# Editing a minibinder against GreA

The target is transcription elongation factor GreA.

Target sequence: MSQSKISASTKKKLEEELEYLISVGREEIAQKIKEARSFGDLSENSEYDEAKNEQAKLEAKISKLEDMINNSIVIADDELSSEEVGLGCIVKLKDLNKNVELQYSIVSSFEANPSEGKISDQSPLGKLMLGKKVGAVVELAAVNRKFEILEISLQ

Starting binder sequence: GEEEMIRLFERAVTYWMLHEPSEMVLRASRYVLRRIRRAGERGEISEELAEEMMGYIRRMQRETRRAMQ

Folding the sequences together gives this model.
Amino acid sequence: MSQSKISASTKKKLEEELEYLISVGREEIAQKIKEARSFGDLSENSEYDEAKNEQAKLEAKISKLEDMINNSIVIADDELSSEEVGLGCIVKLKDLNKNVELQYSIVSSFEANPSEGKISDQSPLGKLMLGKKVGAVVELAAVNRKFEILEISLQ
Amino acid sequence: GEEEMIRLFERAVTYWMLHEPSEMVLRASRYVLRRIRRAGERGEISEELAEEMMGYIRRMQRETRRAMQ
Repeated sequence: MSQSKISASTKKKLEEELEYLISVGREEIAQKIKEARSFGDLSENSEYDEAKNEQAKLEAKISKLEDMINNSIVIADDELSSEEVGLGCIVKLKDLNKNVELQYSIVSSFEANPSEGKISDQSPLGKLMLGKKVGAVVELAAVNRKFEILEISLQ
Repeated sequence: GEEEMIRLFERAVTYWMLHEPSEMVLRASRYVLRRIRRAGERGEISEELAEEMMGYIRRMQRETRRAMQ
């Protein structure tokens, strides 16, 4: 995939999330698998299958974070713009249906905080914006909203 | 009335699509579908309103899955 430009603070936050998933997340899943196996087999052991599925999702998320960290270019704090939306960007949007401007920081799910304008790069809107450039229009058809990207900068 | 309830519901769904991780949106939406169906069955809301809200959630689910790919 394309390389992303991120600030040093954003990279640090991604590394903290990765460390959390590797340490705490893996242990929690291991405990769930252990508990699921201890029930014996009165059913098809659907709790075991669910726990294994969660394990696979966790490992995929870890691999994805490692890729982002390893493939990102850390840039100086005095560079304030980016060519495309990515993790660590601040994006100014125009809601074309309400004709108002909004601003969001695109962050990891760990840091998401809607009251501070921080949205997850994994939200439906966040995912649609990743890789887009100024002038692009993204649409959330289910809620009848269109957004035009007006400006992209780094945190 | 029911119009105001629909507007509040639409705001909540919009909030989820803007802010919440897609996996969480899908997980929460299954719970919400069950709650709406039960409310319609119990007469707490009209069956017409329940079907309208469930249809809206299913549309949201489809779009969220598409965004994940």

Every structure and every effect on binding described here is computed, not measured.

## 1. V13F, S22M, E63M

Together, V13F, S22M and E63M are predicted to be harmful. In the starting binder, loop residue S22 hydrogen-bonds to the backbone of target Q122, and E63 in helix 3 does the same with target A141 and A142. Binder V13, in helix 1, only grazes target V143. The candidate cannot be placed reliably, perhaps because methionine cannot replace those side-chain hydrogen bonds. The starting sequence remains the working design.

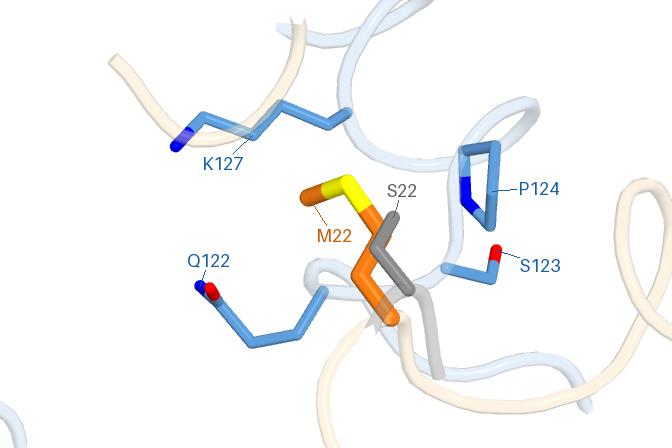
S22M beside target Q122 and P124, with the old side chain gray, the new one orange and target residues blue. Each close-up shows one of several predicted models, with close polar atoms joined by dashes; some don't hold up in repeat predictions, and the text doesn't count them.

## 2. M17L, E20L, S22R, A67Q

The combination of M17L, E20L, S22R and A67Q is predicted to be harmful. Binder M17 lies against target P124, L140 and V143, its backbone hydrogen-bonded to that of target L125. The other edits alter the loop beside target Q122 and put a longer, polar side chain where A67 meets target L128. No dependable binding mode emerges, so the cause stays open.

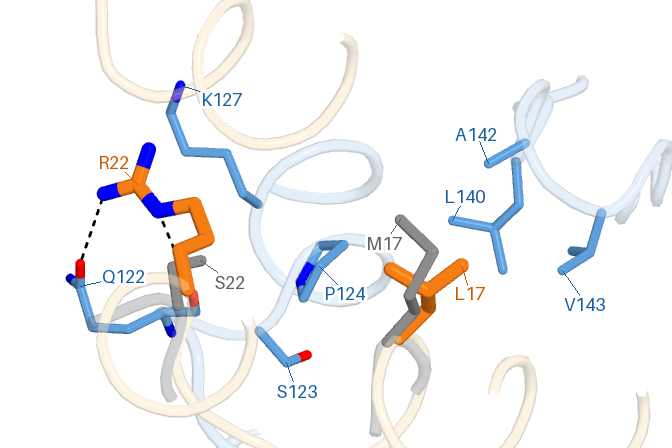
M17L and S22R, shown with target Q122, P124, L140 and V143.

## 3. M17F, V25A

M17F with V25A is predicted to be very helpful. F17 keeps the backbone hydrogen bond to target L125 and settles among target L125, L140 and F147, a hydrophobic patch well suited to a phenyl ring. In helix 2, A25 gives up a marginal contact with target P124.

The whole binder also shifts. Its E10 gains salt bridges to target K98 and R145, and its W16 meets target P124. In exchange, binder T14 and Y15 leave target V143 and P114, and binder L18 loses a backbone hydrogen bond to target S123. The gain may owe as much to this new seating as to either side chain. Both edits enter the working design.

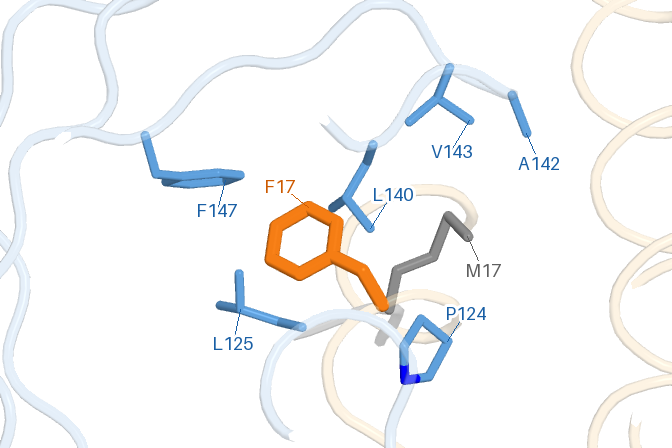
M17F among target L125, L140, V143 and F147.

## 4. W16Y, H19N, Y56S

This candidate carries W16Y, H19N and Y56S, and is predicted to be helpful. Y16 retains the tryptophan's contacts with target P124 and V143 but lets go of L140 and A142. N19 only brushes target P114, where histidine sat firmly, and S56 loses the tyrosine's contact with target V143. Smaller side chains may ease crowding, but the contacts alone do not explain the gain. All three edits are carried forward.

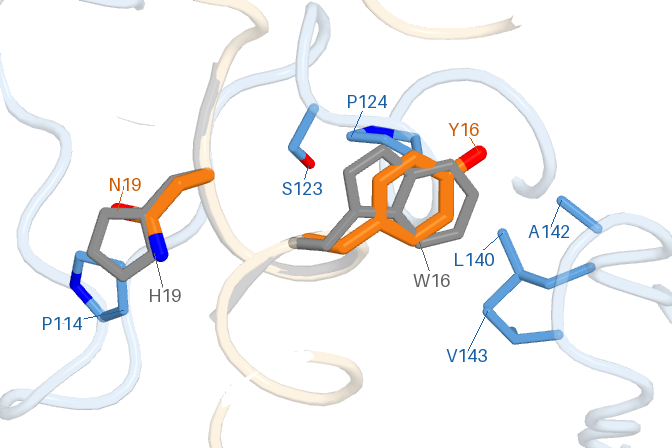
W16Y and H19N, with target P114, P124, L140 and V143.

## 5. E10N, F17I, L18A, R59H

E10N, F17I, L18A and R59H are predicted to be very harmful as a set. Neutral N10 loses the salt bridges to target K98 and R145. Binder L18 spans target Y104, P114 and I119, whereas alanine reaches only P114. H59 drops the arginine's hydrogen bond to the backbone of target A142. Since I17 still occupies the hydrophobic patch, those losses seem the likelier causes. The working design stands.

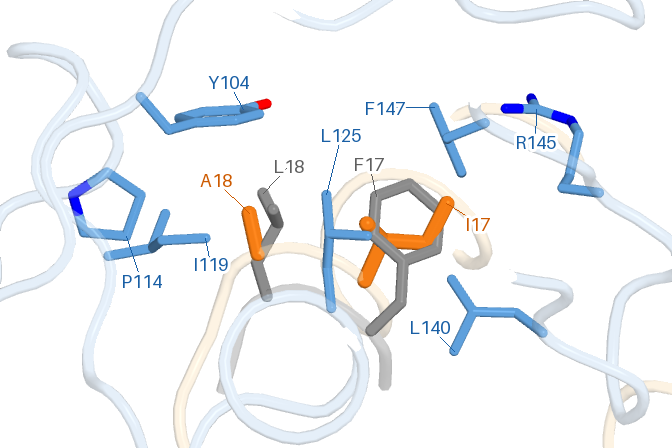
F17I and L18A against target Y104, P114, I119, L125 and F147.

## 6. F9N, L18F, M60I

With F9N, L18F and M60I, the change is predicted to be very harmful. F18 keeps the leucine's partners and adds target L125, I60 still meets target V143, and N9 loses only a glancing contact. Target R145 now lies against binder F17 instead of binder V13. A ring at position 18 may nudge helix 1 out of its best position, but the contacts offer no clear account of so large a drop.

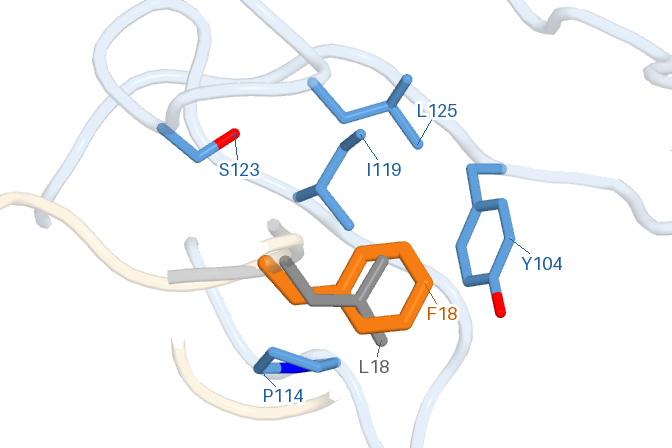
L18F beside target Y104, P114, I119 and L125.

## 7. F9Y, E10P

The pair F9Y and E10P is predicted to be very harmful. Binder F9 only skims target R145, while binder E10 forms salt bridges with target K98 and R145. Proline removes that charge and, lacking a backbone NH, tends to disrupt a helix. Either effect could explain why the candidate has no trustworthy position on the target.

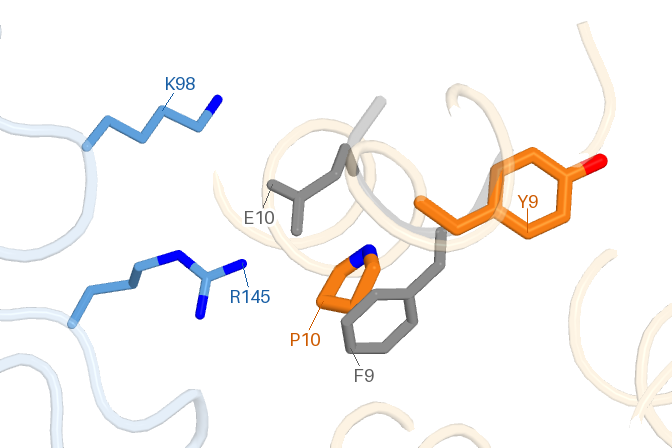
E10P and F9Y near target K98 and R145, with the candidate laid onto the working design's pose.

## 8. F9R, E10D, S56T

F9R, E10D and S56T are predicted to be harmless, leaving things about level. R9 finds no steady partner, and the shorter D10 loses the salt bridges, just grazing target K98. T56 picks up target V143. That added packing may offset the loss, or a negative charge near the basic residues may be useful even without direct pairing. The edits are not kept.

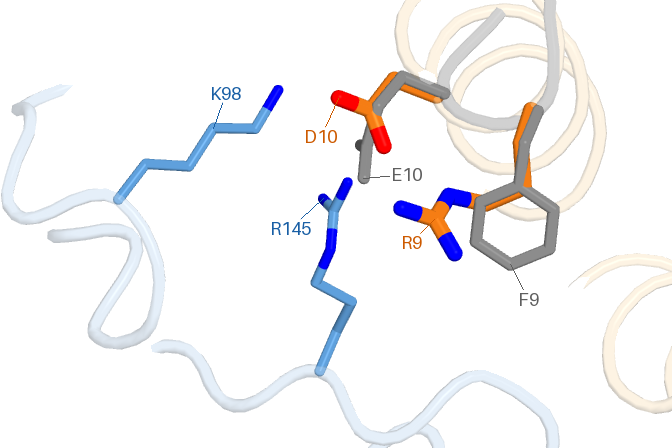
E10D and F9R, shown with target K98 and R145.

## 9. Y16F, E20Q, M60F, E63L

Combining Y16F, E20Q, M60F and E63L is predicted to be very harmful. In the working design, E20 hydrogen-bonds to target S109 and S120, binder Y16 and M60 both rest on target V143, and binder E63 is now peripheral. The candidate's placement is too uncertain to read contacts from. Glutamine may be a poorer partner for the serine hydroxyls, and a rigid ring at position 60 may fit less easily than methionine.

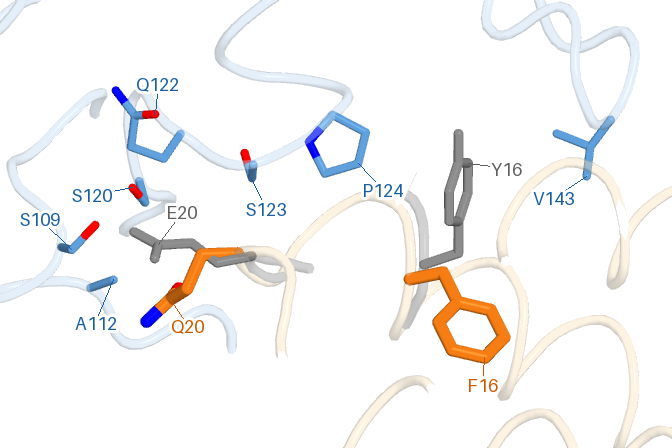
E20Q and Y16F, with target S109, S120, P124 and V143.

## 10. F9W, V13Y, L18F, M60L

Next come F9W, V13Y, L18F and M60L, which are predicted to be very harmful. Binder V13 fits against target V143 and R145, and binder L18 against target Y104, P114 and I119. The candidate settles into no convincing pose. Enlarging three side chains along helix 1 plausibly crowds the interface, although the change at position 60, beside target V143, could also contribute.

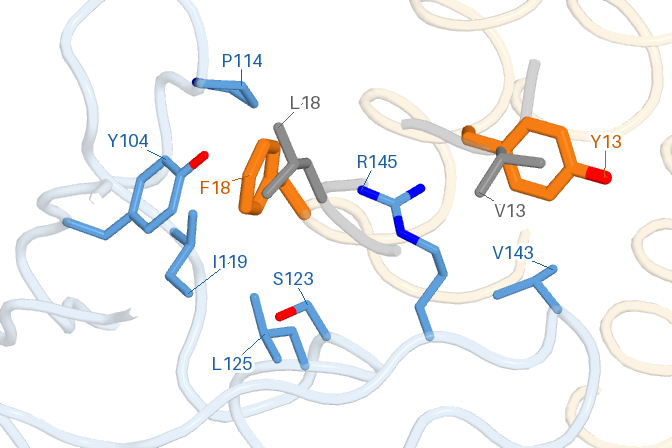
L18F and V13Y alongside target Y104, I119, V143 and R145.

## 11. F9L, A12L, F17M, S56M

The set F9L, A12L, F17M and S56M is predicted to be helpful. Back at position 17, methionine keeps the backbone hydrogen bond to target L125 and lies against L140 and F147, though it lacks the ring's packing with L125. M56 reaches target V143, giving that valine another hydrophobic neighbour, while binder V13 loses touch with target R145.

Neither L9 nor L12 contacts the target steadily, so any benefit from them is probably indirect, perhaps through the binder's own fold. M56 is a plausible source of the gain, but it is not tested alone. All four edits join the working design.

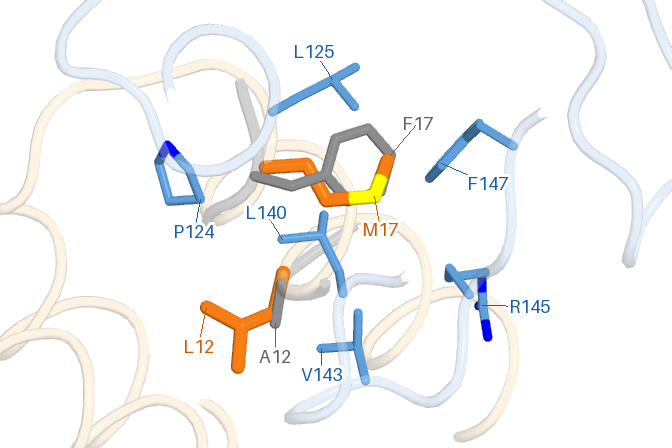
F17M and A12L, shown with target L125, L140 and F147.

## 12. E10K, V13L, Y16F

E10K, V13L and Y16F together are predicted to be very harmful. K10 loses the salt bridges and makes no lasting contact, as expected for a positive charge near target K98 and R145. L13 stays on target V143 and F16 spreads onto target L140 and A142, but binder M60 comes away from target V143. Charge reversal is the obvious suspect, with the altered packing a possible contributor.

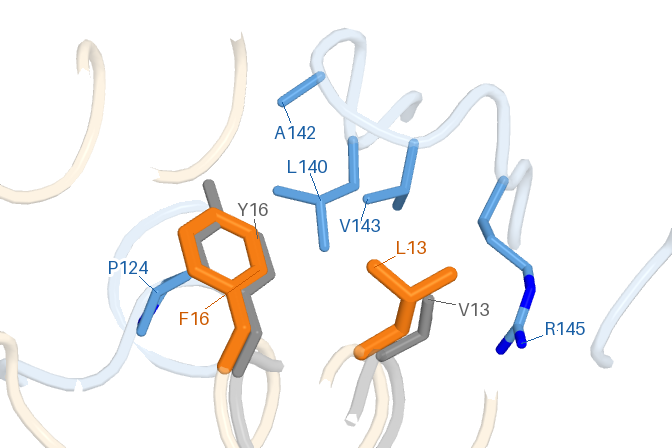
Y16F and V13L around target P124, L140, A142 and V143.

## 13. L18Y, E20F, E63Y

Introducing L18Y, E20F and E63Y is predicted to be very harmful. Y18 adds a hydrogen bond to target Y104 and contact with L125, and binder Y63 reaches target P124. F20, however, cannot hydrogen-bond to target S109 and S120, and retains only Q122. The new contacts apparently fail to make up for the loop's lost polar anchor, and the ring at position 18 may carry its own cost.

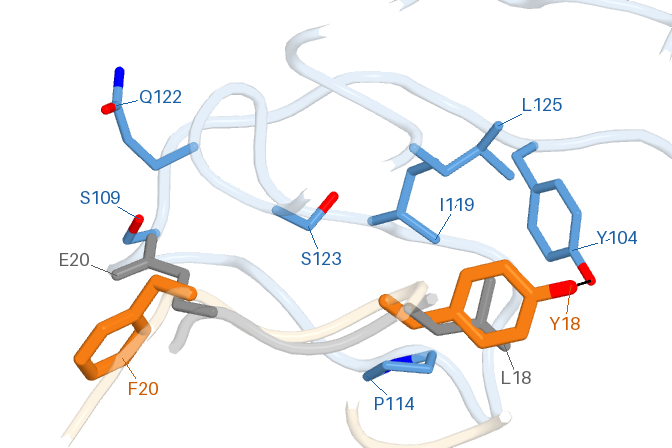
L18Y and E20F with target Y104, S109, I119 and Q122.

## 14. Y16V, M17L, E20G

This candidate's edits, Y16V, M17L and E20G, are predicted to be very harmful. Valine removes the ring that covers target P124 and V143, leucine puts a branched side chain where methionine meets target L140 and F147, and glycine deletes the carboxylate that engages target S109 and S120. No reliable complex is modelled, perhaps because neighbouring supports weaken at once.

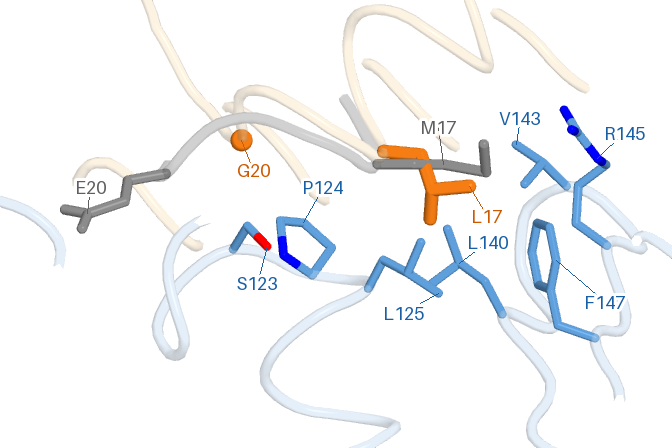
M17L and E20G, shown with target S123, L125, L140 and F147.

## 15. V13A, L18K

V13A paired with L18K is predicted to be very harmful. The partners hardly change: A13 still touches target V143, and K18 lies along target Y104, P114 and I119. The chemistry does change, however. Lysine brings a charge to a largely nonpolar site with no salt bridge to compensate, and alanine offers less surface to bury. Either could be costly even though the same residues stay in contact.

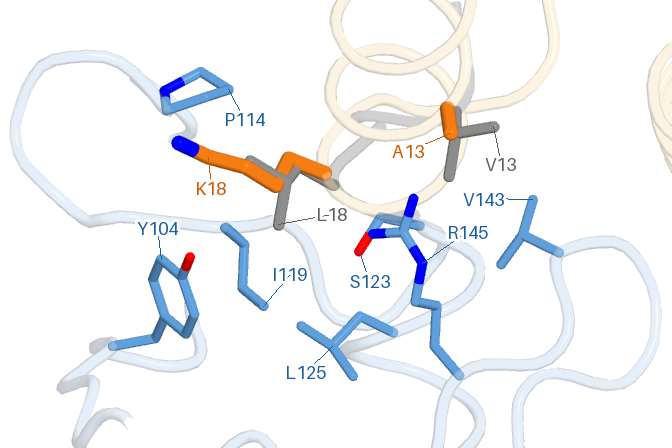
L18K and V13A against target Y104, P114, I119 and V143.

## 16. E10N, Y16W, M17E, N19S

Taken together, E10N, Y16W, M17E and N19S are predicted to be harmful. N10 forfeits the salt bridges to target K98 and R145. E17 forms its own with target R145 and keeps its backbone hydrogen bond, but leaves target F147. W16 extends to target L140 and A142, while S19 remains marginal. The new ion pair may partly repay the cost of putting a carboxylate by the hydrophobic patch.

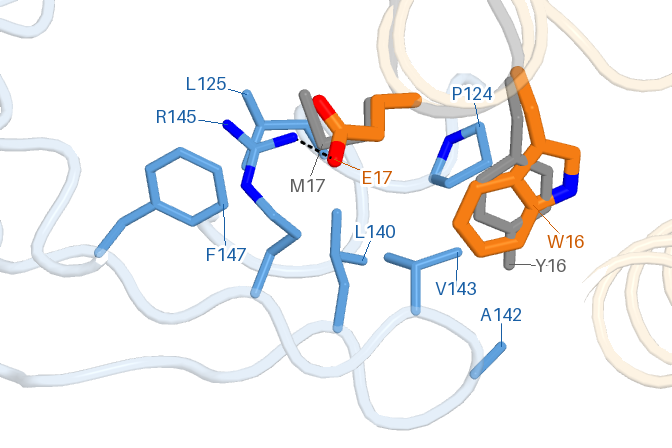
M17E and Y16W among target P124, L140, R145 and F147.

## 17. V13Q, M17W, E20K

The edits V13Q, M17W and E20K are predicted to be very harmful. Q13 stays on target V143, and W17 covers the hydrophobic patch plus target V143 and R145. Other contacts give way: binder E10 with target R145, binder M56 with target V143, and the hydrogen bond from binder R59 to target A142. The bulky indole may be wedging the surfaces apart. K20 also loses the hydrogen bonds to target S109 and S120.

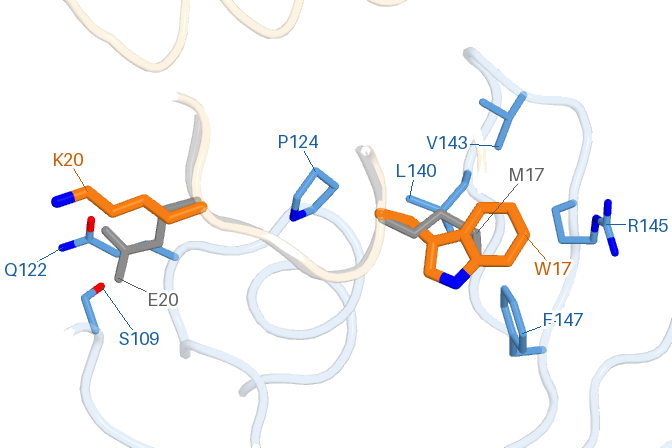
M17W and E20K, with target S109, Q122, L140, R145 and F147.

## 18. E10G, M17Y

E10G with M17Y is predicted to be very harmful. Glycine removes the acidic partner of target K98 and R145 and tends to loosen a helix. Tyrosine brings bulk and a hydroxyl to where methionine meets target L140 and F147. Both explanations are tentative, because the candidate's position on the target is unresolved.

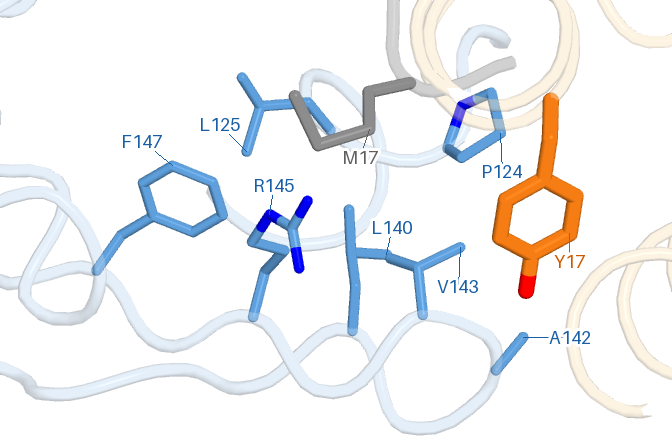
M17Y near target L125, L140 and F147, with the candidate superimposed on the working design's pose.

## 19. L18Y, N19M, E20H

As a group, L18Y, N19M and E20H are predicted to be very harmful. Y18 hydrogen-bonds to target Y104 and, backbone to backbone, to target S120, while M19 rests on target A112 and P114. Yet H20 loses the glutamate's hydrogen bonds to target S109 and S120, and binder E10 parts from target K98. As in candidate 13, the lost polar interactions seem to matter more than the added contacts.

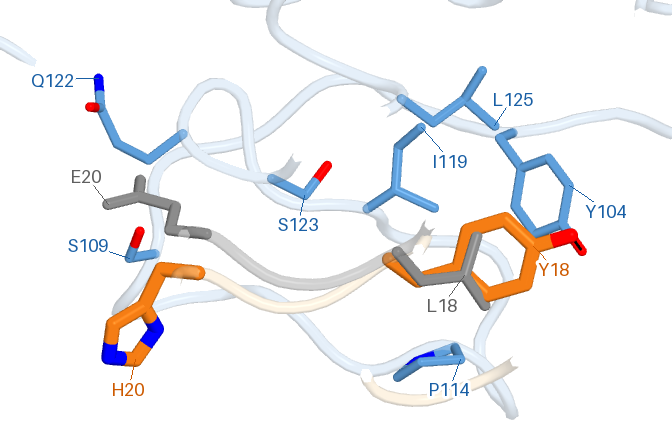
L18Y and E20H beside target Y104, S109, P114 and I119.

## The resulting design and what GreA wants

The best design is candidate 11, predicted to be far better than the start and modelled with a confident interface. Its net edits are F9L, A12L, W16Y, H19N, V25A and Y56M, with position 17 back at methionine.

Final binder sequence: GEEEMIRLLERLVTYYMLNEPSEMALRASRYVLRRIRRAGERGEISEELAEEMMGMIRRMQRETRRAMQ

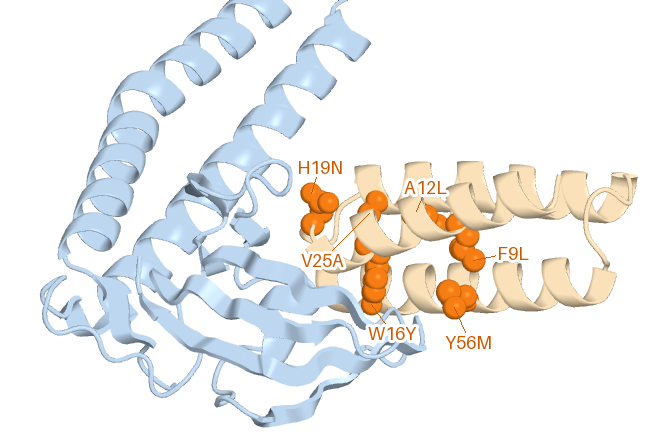
The whole final complex, with the target pale blue, the binder pale orange and side chains that differ from the start as orange spheres.

The predictions favor a hydrophobic centre at the end of binder helix 1. Position 17 suits methionine or phenylalanine against target L140 and F147, with its backbone bonded to target L125. Position 18 suits leucine against target Y104, P114 and I119; every candidate with a smaller, aromatic or charged residue there fares much worse. Binder V13, Y16, M56 and M60 gather around target V143, with the tyrosine also covering target P124.

Around that centre, the predictions favor polar anchors: an acidic residue at binder position 10 facing target K98 and R145, and glutamate at position 20 for target S109 and S120. Binder R59 adds a hydrogen bond to the backbone of target A142.

They disfavor removing or reversing those negative charges, putting proline or glycine into helix 1, and adding bulk that gains contacts at the anchors' expense. Because every candidate combines edits, these preferences are inferences from recurring patterns rather than the effects of single residues.